The target is a sugar-binding domain-containing protein from Parabacteroides, possibly a single domain of it.

Target sequence: MPQTTGRISLAGDWRFELDSADIGEEELWYTKTLINSIKLPGITDEGGYGPEVIETGKLSRLHKYIGKAWYQMDISIPENWKNKNVSLCFERIMWKSKLWLNDQYIDAQESLLTPHYYFLGKLSPGTYRLTLCIDNREIYPIGNEWGHSYGEQTQIIWNGIIGEMIMSSHPDVQISQIRTFPDDTGQLDIEIQF

Starting minibinder: SEEFIIIASPDSEYAVVLEIDDDGEVEVYKVPATEEAIRKVIKGESEEERLNLKDLSPENIEKIIEWLRSQGLSEDDAETIRYGLYLVLKELRQ

Backbone model:
Amino acid sequence: MPQTTGRISLAGDWRFELDSADIGEEELWYTKTLINSIKLPGITDEGGYGPEVIETGKLSRLHKYIGKAWYQMDISIPENWKNKNVSLCFERIMWKSKLWLNDQYIDAQESLLTPHYYFLGKLSPGTYRLTLCIDNREIYPIGNEWGHSYGEQTQIIWNGIIGEMIMSSHPDVQISQIRTFPDDTGQLDIEIQF
Amino acid sequence: SEEFIIIASPDSEYAVVLEIDDDGEVEVYKVPATEEAIRKVIKGESEEERLNLKDLSPENIEKIIEWLRSQGLSEDDAETIRYGLYLVLKELRQ
Repeated sequence: MPQTTGRISLAGDWRFELDSADIGEEELWYTKTLINSIKLPGITDEGGYGPEVIETGKLSRLHKYIGKAWYQMDISIPENWKNKNVSLCFERIMWKSKLWLNDQYIDAQESLLTPHYYFLGKLSPGTYRLTLCIDNREIYPIGNEWGHSYGEQTQIIWNGIIGEMIMSSHPDVQISQIRTFPDDTGQLDIEIQF
Repeated sequence: SEEFIIIASPDSEYAVVLEIDDDGEVEVYKVPATEEAIRKVIKGESEEERLNLKDLSPENIEKIIEWLRSQGLSEDDAETIRYGLYLVLKELRQ
């Protein structure tokens, strides 16, 4: 089995709930089993969630949803990932996500142009509940200066995940840090371990 | 002052070195995973190609990965280095 480590797709049916009232984190939804279902990669509009609107198609969304939504699935860490580091990659999320593993908060990511990566460290083989909260509400700065980094042509706000959804395993990584100062560079004795 | 961050996997023939200056600009090197090659980078004596970036951000991490792949790094090694780069970013943001 030449590629038995490294990559497991997270695409498929996820448990799901809209959180338009923004109560899910306070009510500890990450500790509970969500009831609805959605297919990922995908967006809430395609699943028929959110208010339905009747608009001409090219200039508007059919099921616009601006707010938080919660996505959940059970993941399985295989035996051959014992002692390996685990990461998650969600290729495109608009634009804030927050992650829990079982009941534990892991981290939050905020990006439109890069994948959302989460680092879970080493996990014993077994099953874990993964919960992701995606918040697509825009942050409006004081003034009108904030919208220009992604271009004015972004016309659709969506909630969900598009692109690849991958859980990966990694060997340990050695990270060494060395700082040099201008007056001491010629005499520095450097030892580096891999 | 200059800061150097070395990222290596035990199974890789190569290491990635980040050179970060006081302004936060980053130079990226791919060198053999040997003390000799890494010392040359730190001493400013490396003749290896390098990638120059304005900062270490998620966007620039993805550019580093694209560049490393263009330099012949395998996909498995590139994914491991991506993991390491994000760990570094997390530490720098604390």

Every structure and every effect on binding described here is predicted by computation, not measured.

The first candidate changes the binder's first strand with E2K. E2 forms a backbone hydrogen bond with target T180. The change is predicted to be tolerated, and the starting design remains the baseline. K2 keeps the bond, which needs no particular side chain.

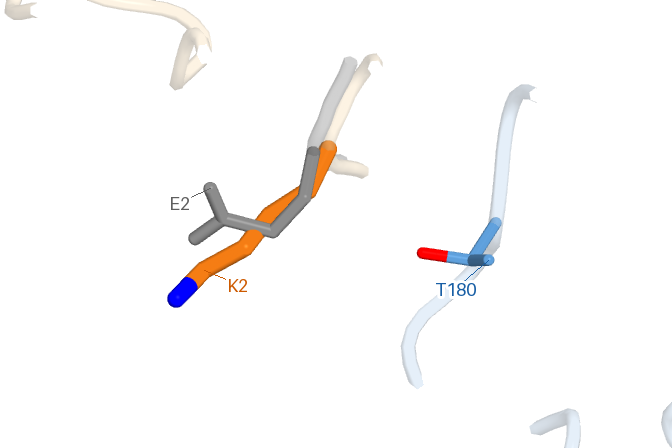
E2K beside target T180, with the old side chain gray, the new one orange and target residues blue. Only one of the repeated predictions is pictured each time, with dashes for its possible hydrogen bonds; the description keeps to bonds found in a majority of the models.

E48Y replaces a binder loop residue that has no steady contact with the target. This candidate ranks higher and becomes the baseline. Y48 makes no steady contact either, so any benefit is probably indirect. Binder L87 and K90 now reach target F119, while binder R82 loses target Y117 and binder Y83 loses its hydrogen bond to target N85.

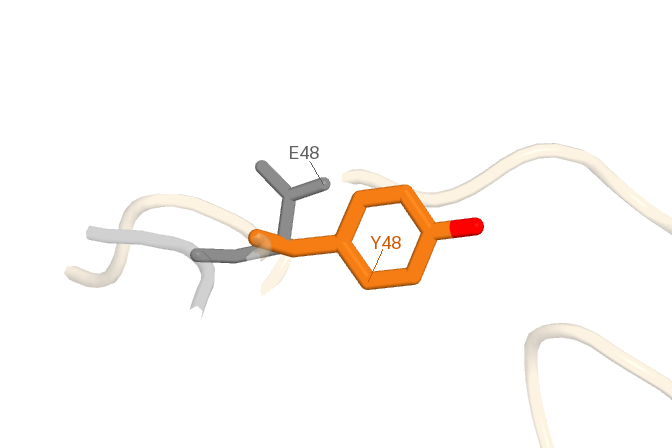
E48Y, with no target residue near enough to draw.

E2K is tried again with Y48 present, at the position paired with target T180. The modelled interaction gets weaker, and E2 stays. The backbone bond survives, so the contacts do not explain the drop.

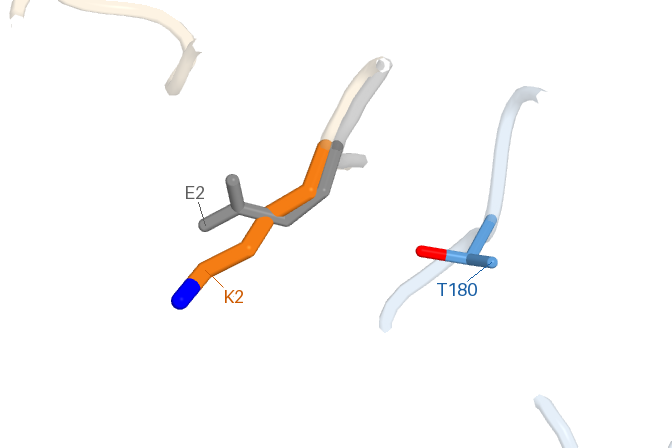
E2K beside target T180.

T80V alters the binder's third helix, where T80 rests against target P171. It ranks lower and is dropped. V80 adds target V173, a reasonable partner for a nonpolar side chain, but binder P58 leaves target T114 and binder E79 loses its salt bridge to target R7. These losses may outweigh the gain.

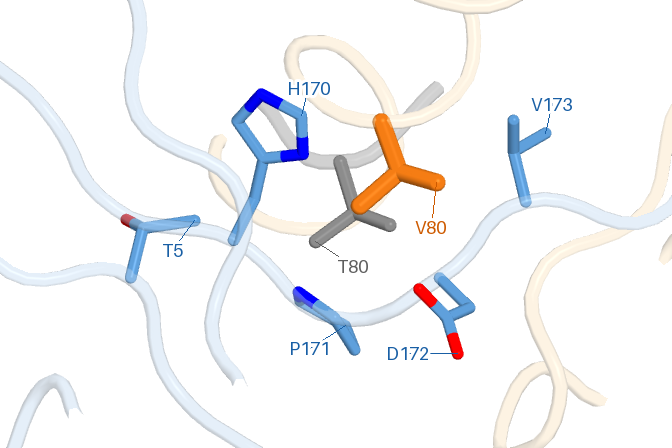
T80V with target T5, H170, P171, D172 and V173.

Next comes E3R+F4W+P58N+T80I. Binder E3 hydrogen-bonds to target Q177, F4 pairs with target I178 and touches T180, and P58 and T80 contact target T114 and P171, respectively. The set is predicted to be damaging and is discarded. W4 keeps the pairing, N58 bonds to target Q109, and I80 adds target V173. R3 loses the Q177 bond and brings positive charge near target R179, a possible cost that is not isolated here.

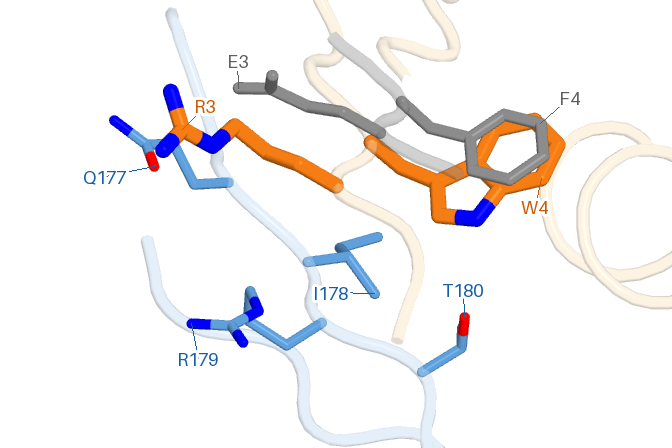
F4W and E3R with target Q177, I178, R179 and T180.

E62A shortens a side chain in the binder's second helix that lies against target P115. The candidate ranks below the baseline, so E62 stays. Alanine makes no steady contact, which suggests that this position needs length to reach the target loop.

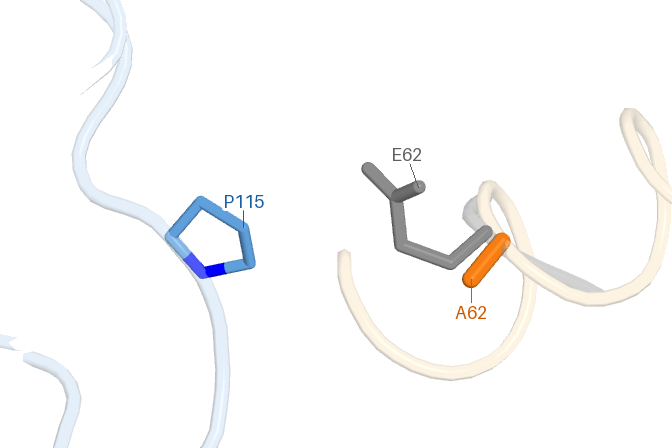
E62A beside target P115.

In I6V+A78L+E79I+T80V, binder I6 starts out paired with target S176 and touching I178, and A78 has no steady contact. Binder E79 forms the salt bridge to target R7, and T80 meets target P171. The modelled interaction gets stronger, and all four changes enter the baseline.

V6 keeps only its backbone bond, and L78 has no steady partner. I79 lies against target T5 and H170, while V80 covers target P171 and V173. Binder P10 gains target D172, and binder R82 regains target Y117. A more nonpolar helix face may suit this patch, but no single change can take the credit, and T80V alone ranked lower.

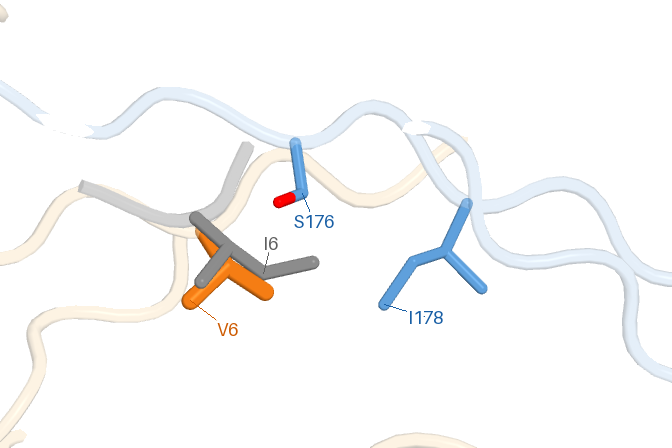
I6V with target S176 and I178.

L87A trims a residue of the binder's third helix that sits against target I175. It is predicted to be damaging, and L87 is kept. A87 only grazes I175, and although binder V88 now touches it, that apparently cannot replace the fit of leucine.

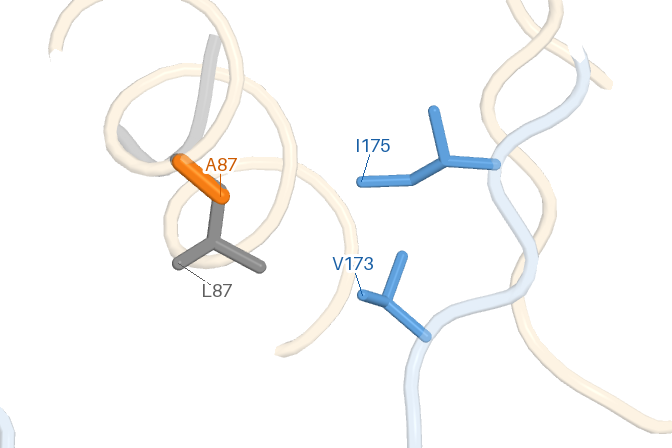
L87A with target V173 and I175.

The next candidate is F4N+I5P+P10R+R82Y. Binder F4 pairs with target I178, I5 brushes target I175 and S176, P10 touches target P171 and D172, and R82 hydrogen-bonds to target Y117. It ranks far lower and is rejected. No reliable placement of the binder emerges, so new contacts cannot be read. Proline lacks a backbone NH and may disrupt the strand, though any of the changes could contribute.

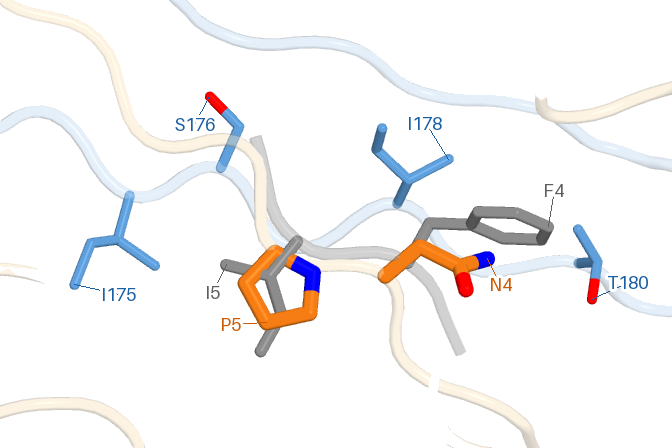
F4N and I5P with target I175, S176, I178 and T180.

E35L affects a position in the binder's first helix with no steady target contact. The modelled interaction is essentially unchanged, and the baseline stands. L35 finds no steady partner either, so its nonpolar surface seems to go unused.

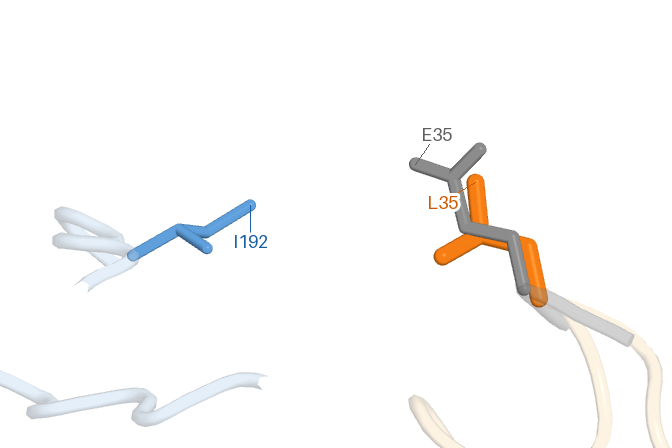
E35L near target I192.

L87W enlarges the binder side chain that meets target I175. This candidate ranks lower and is set aside. W87 still touches I175, so lost contact is not the explanation. Together with the alanine result, this suggests a site suited to a medium-sized side chain.

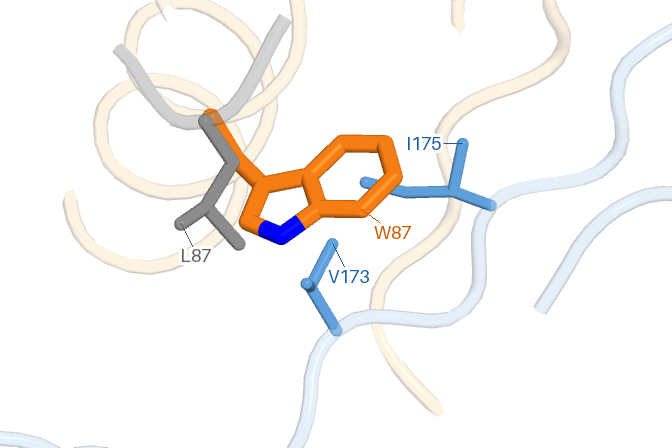
L87W with target V173 and I175.

E2D+D11E+E35K+V80N spans several regions. Binder E2 bonds to target T180, D11 skims the target's N-terminus, E35 has no steady partner, and V80 covers target P171 and V173. The modelled interaction gets much weaker, and nothing is kept. K35 reaches target F194 and E11 stays marginal, but D2 loses the T180 bonds and N80 loses V173. A frayed strand and a polar amide on a nonpolar patch are both plausible causes.

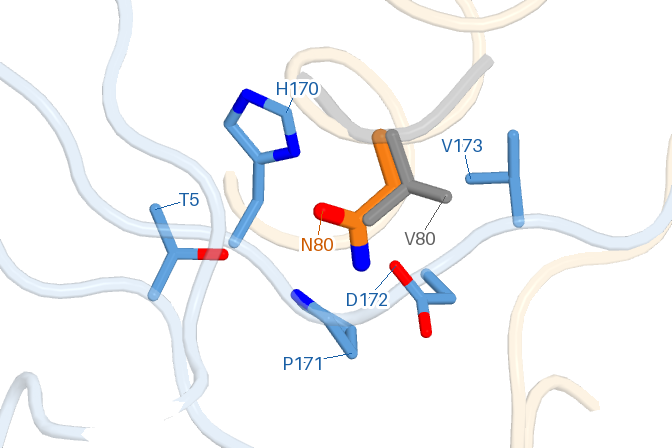
V80N with target T5, H170, P171, D172 and V173.

I42T changes the binder's first helix, where I42 touches target I178 and I190. It is predicted to be tolerated, without displacing the baseline. T42 keeps I178 and gives up I190, so the latter contact seems dispensable.

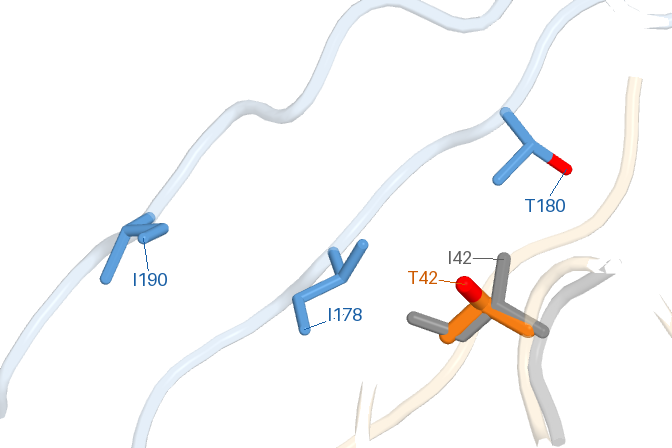
I42T with target I178, T180 and I190.

In I7V+A8S+E59D+G84Q, binder A8 begins paired with target Q174 and E59 rests on target T114, while I7 and G84 lie only loosely near target V173. The candidate ranks far below the baseline and is dropped. V7 and S8 make no steady contact, D59 hardly reaches T114, and Q84 presses against V173. Glutamine may crowd a space that glycine left open and loosen the nearby strand pairing, but it is not tested alone.

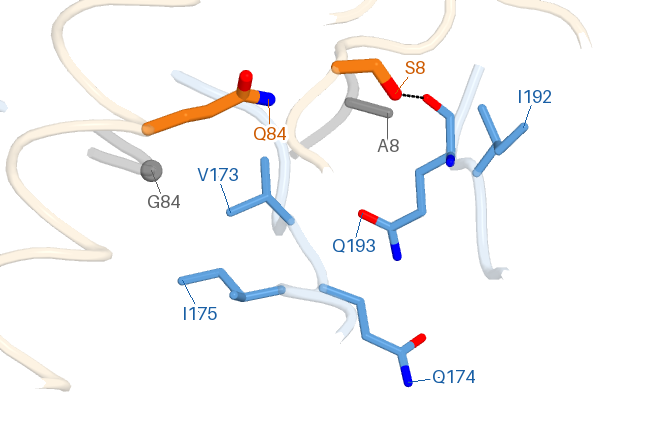
G84Q and A8S with target V173, Q174, I175, I192 and Q193.

I38L+E59L+V80M+R82Q touches all three binder helices. Among target residues, I38 brushes I178, E59 meets T114, V80 covers P171 and V173, and R82 bonds to Y117. The set is predicted to be very damaging and is not adopted. The new residues keep those partners, L38 sits closer to I178 and M80 adds target H170. Binder P10 loses target D172, but the contacts hardly explain so large a drop.

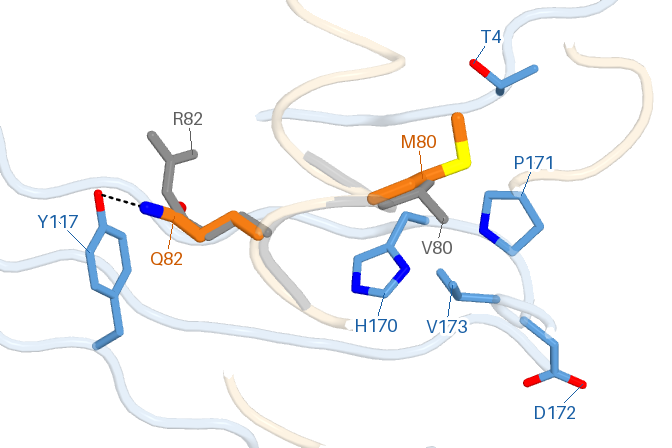
V80M and R82Q with target T4, Y117, H170, P171, D172 and V173.

I7R+D76E+I79D+G84A follows. Binder I7 and G84 lie loosely near target V173, D76 hydrogen-bonds to target T5, and I79 touches target T5 and H170. The modelled interaction becomes far weaker, and the baseline holds. E76 bonds to the T5 backbone, A84 meets target V173 and I175, and D79 trades its packing for a salt bridge to target R7. The binder's strand also slips by one residue: its new R7 pairs with target Q174, its E3 pairs with target I178, and its E2 releases target T180. That shift may account for part of the loss.

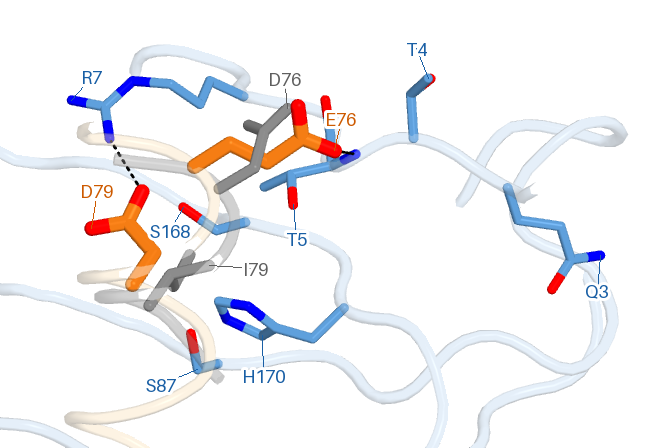
I79D and D76E with target Q3, T4, T5, R7, S87, S168 and H170.

With S1R+I7E+D11S+E59V, the old binder residues contact target F181 (S1) and T114 (E59), or skim target V173 and Q174 (I7) and the target's N-terminus (D11). The candidate ranks lower and is discarded. R1 and S11 have no steady partners, while V59 keeps T114. E7 pairs with Q174, and the strand slips as before. Both slipped candidates place a charge at binder position 7, hinting that a nonpolar residue helps hold the alignment.

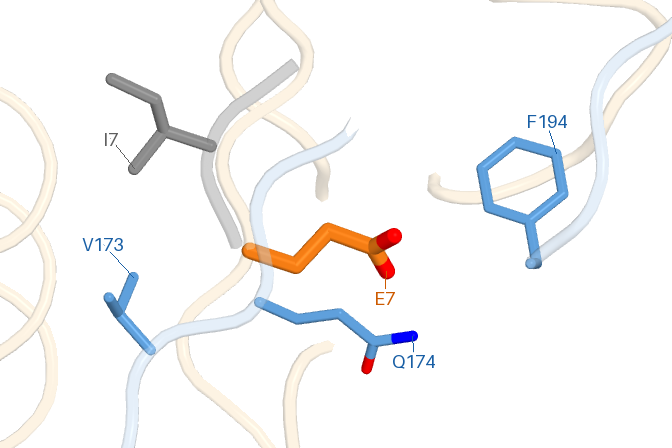
I7E with target V173, Q174 and F194.

I42F puts an aromatic ring where binder I42 touches target I178 and I190. The ranking is about the same, and I42 stays. Like threonine, F42 retains only I178, while binder E3 gains a salt bridge to target R179. This position appears permissive about size.

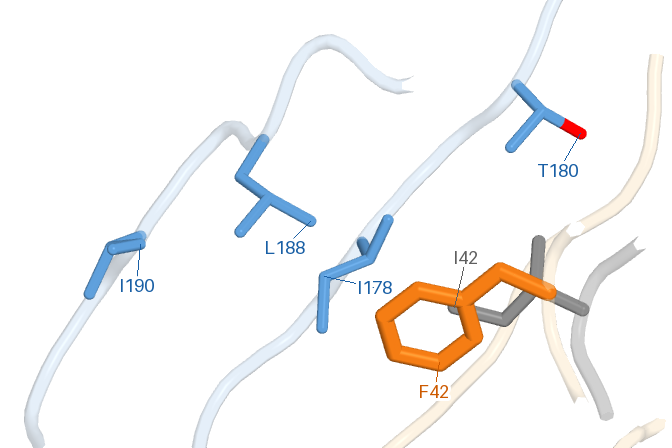
I42F with target I178, T180, L188 and I190.

The best design carries I6V+E48Y+A78L+E79I+T80V. It ranks far higher than the start, and its interface is predicted with confidence.

Final sequence: SEEFIVIASPDSEYAVVLEIDDDGEVEVYKVPATEEAIRKVIKGESEYERLNLKDLSPENIEKIIEWLRSQGLSEDDLIVIRYGLYLVLKELRQ

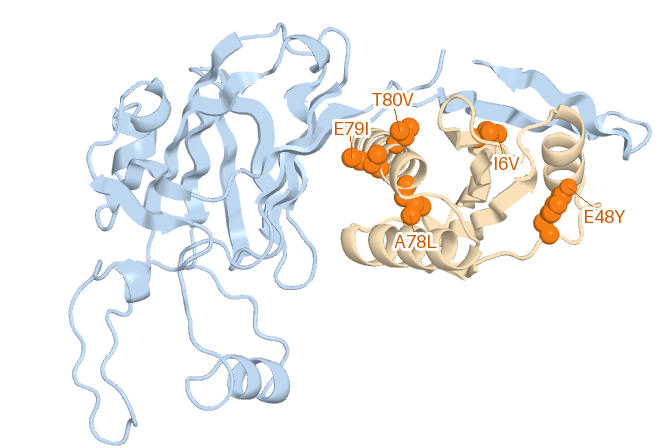
The final complex, with the target pale blue, the binder pale orange and side chains that differ from the start as orange spheres.

The predictions favor a binder strand whose positions 2, 4, 6 and 8 pair through the backbone with target T180, I178, S176 and Q174. Binder E3 adds a hydrogen bond to target Q177, and nonpolar I7 may preserve the alignment.

They also favor a third helix with compact nonpolar residues, I79 and V80, against target T5, H170, P171 and V173, a gain seen only in combination with other changes. Binder L87 suits target I175 better than a much smaller or larger residue. Binder R82, Y83 and Y86 cover the area of target Y117 and F119, and binder position 62 appears to need enough length to reach target P115. Y48 is favored despite having no steady contact, while binder positions 35 and 42 accept the single changes tried.

On the binder, the predictions argue against lysine at 2 alongside Y48 and alanine at 62. Proline within the strand, charge at 7, aspartate at 79, asparagine at 80 and replacing G84 also look unfavorable, though each was seen only among other changes.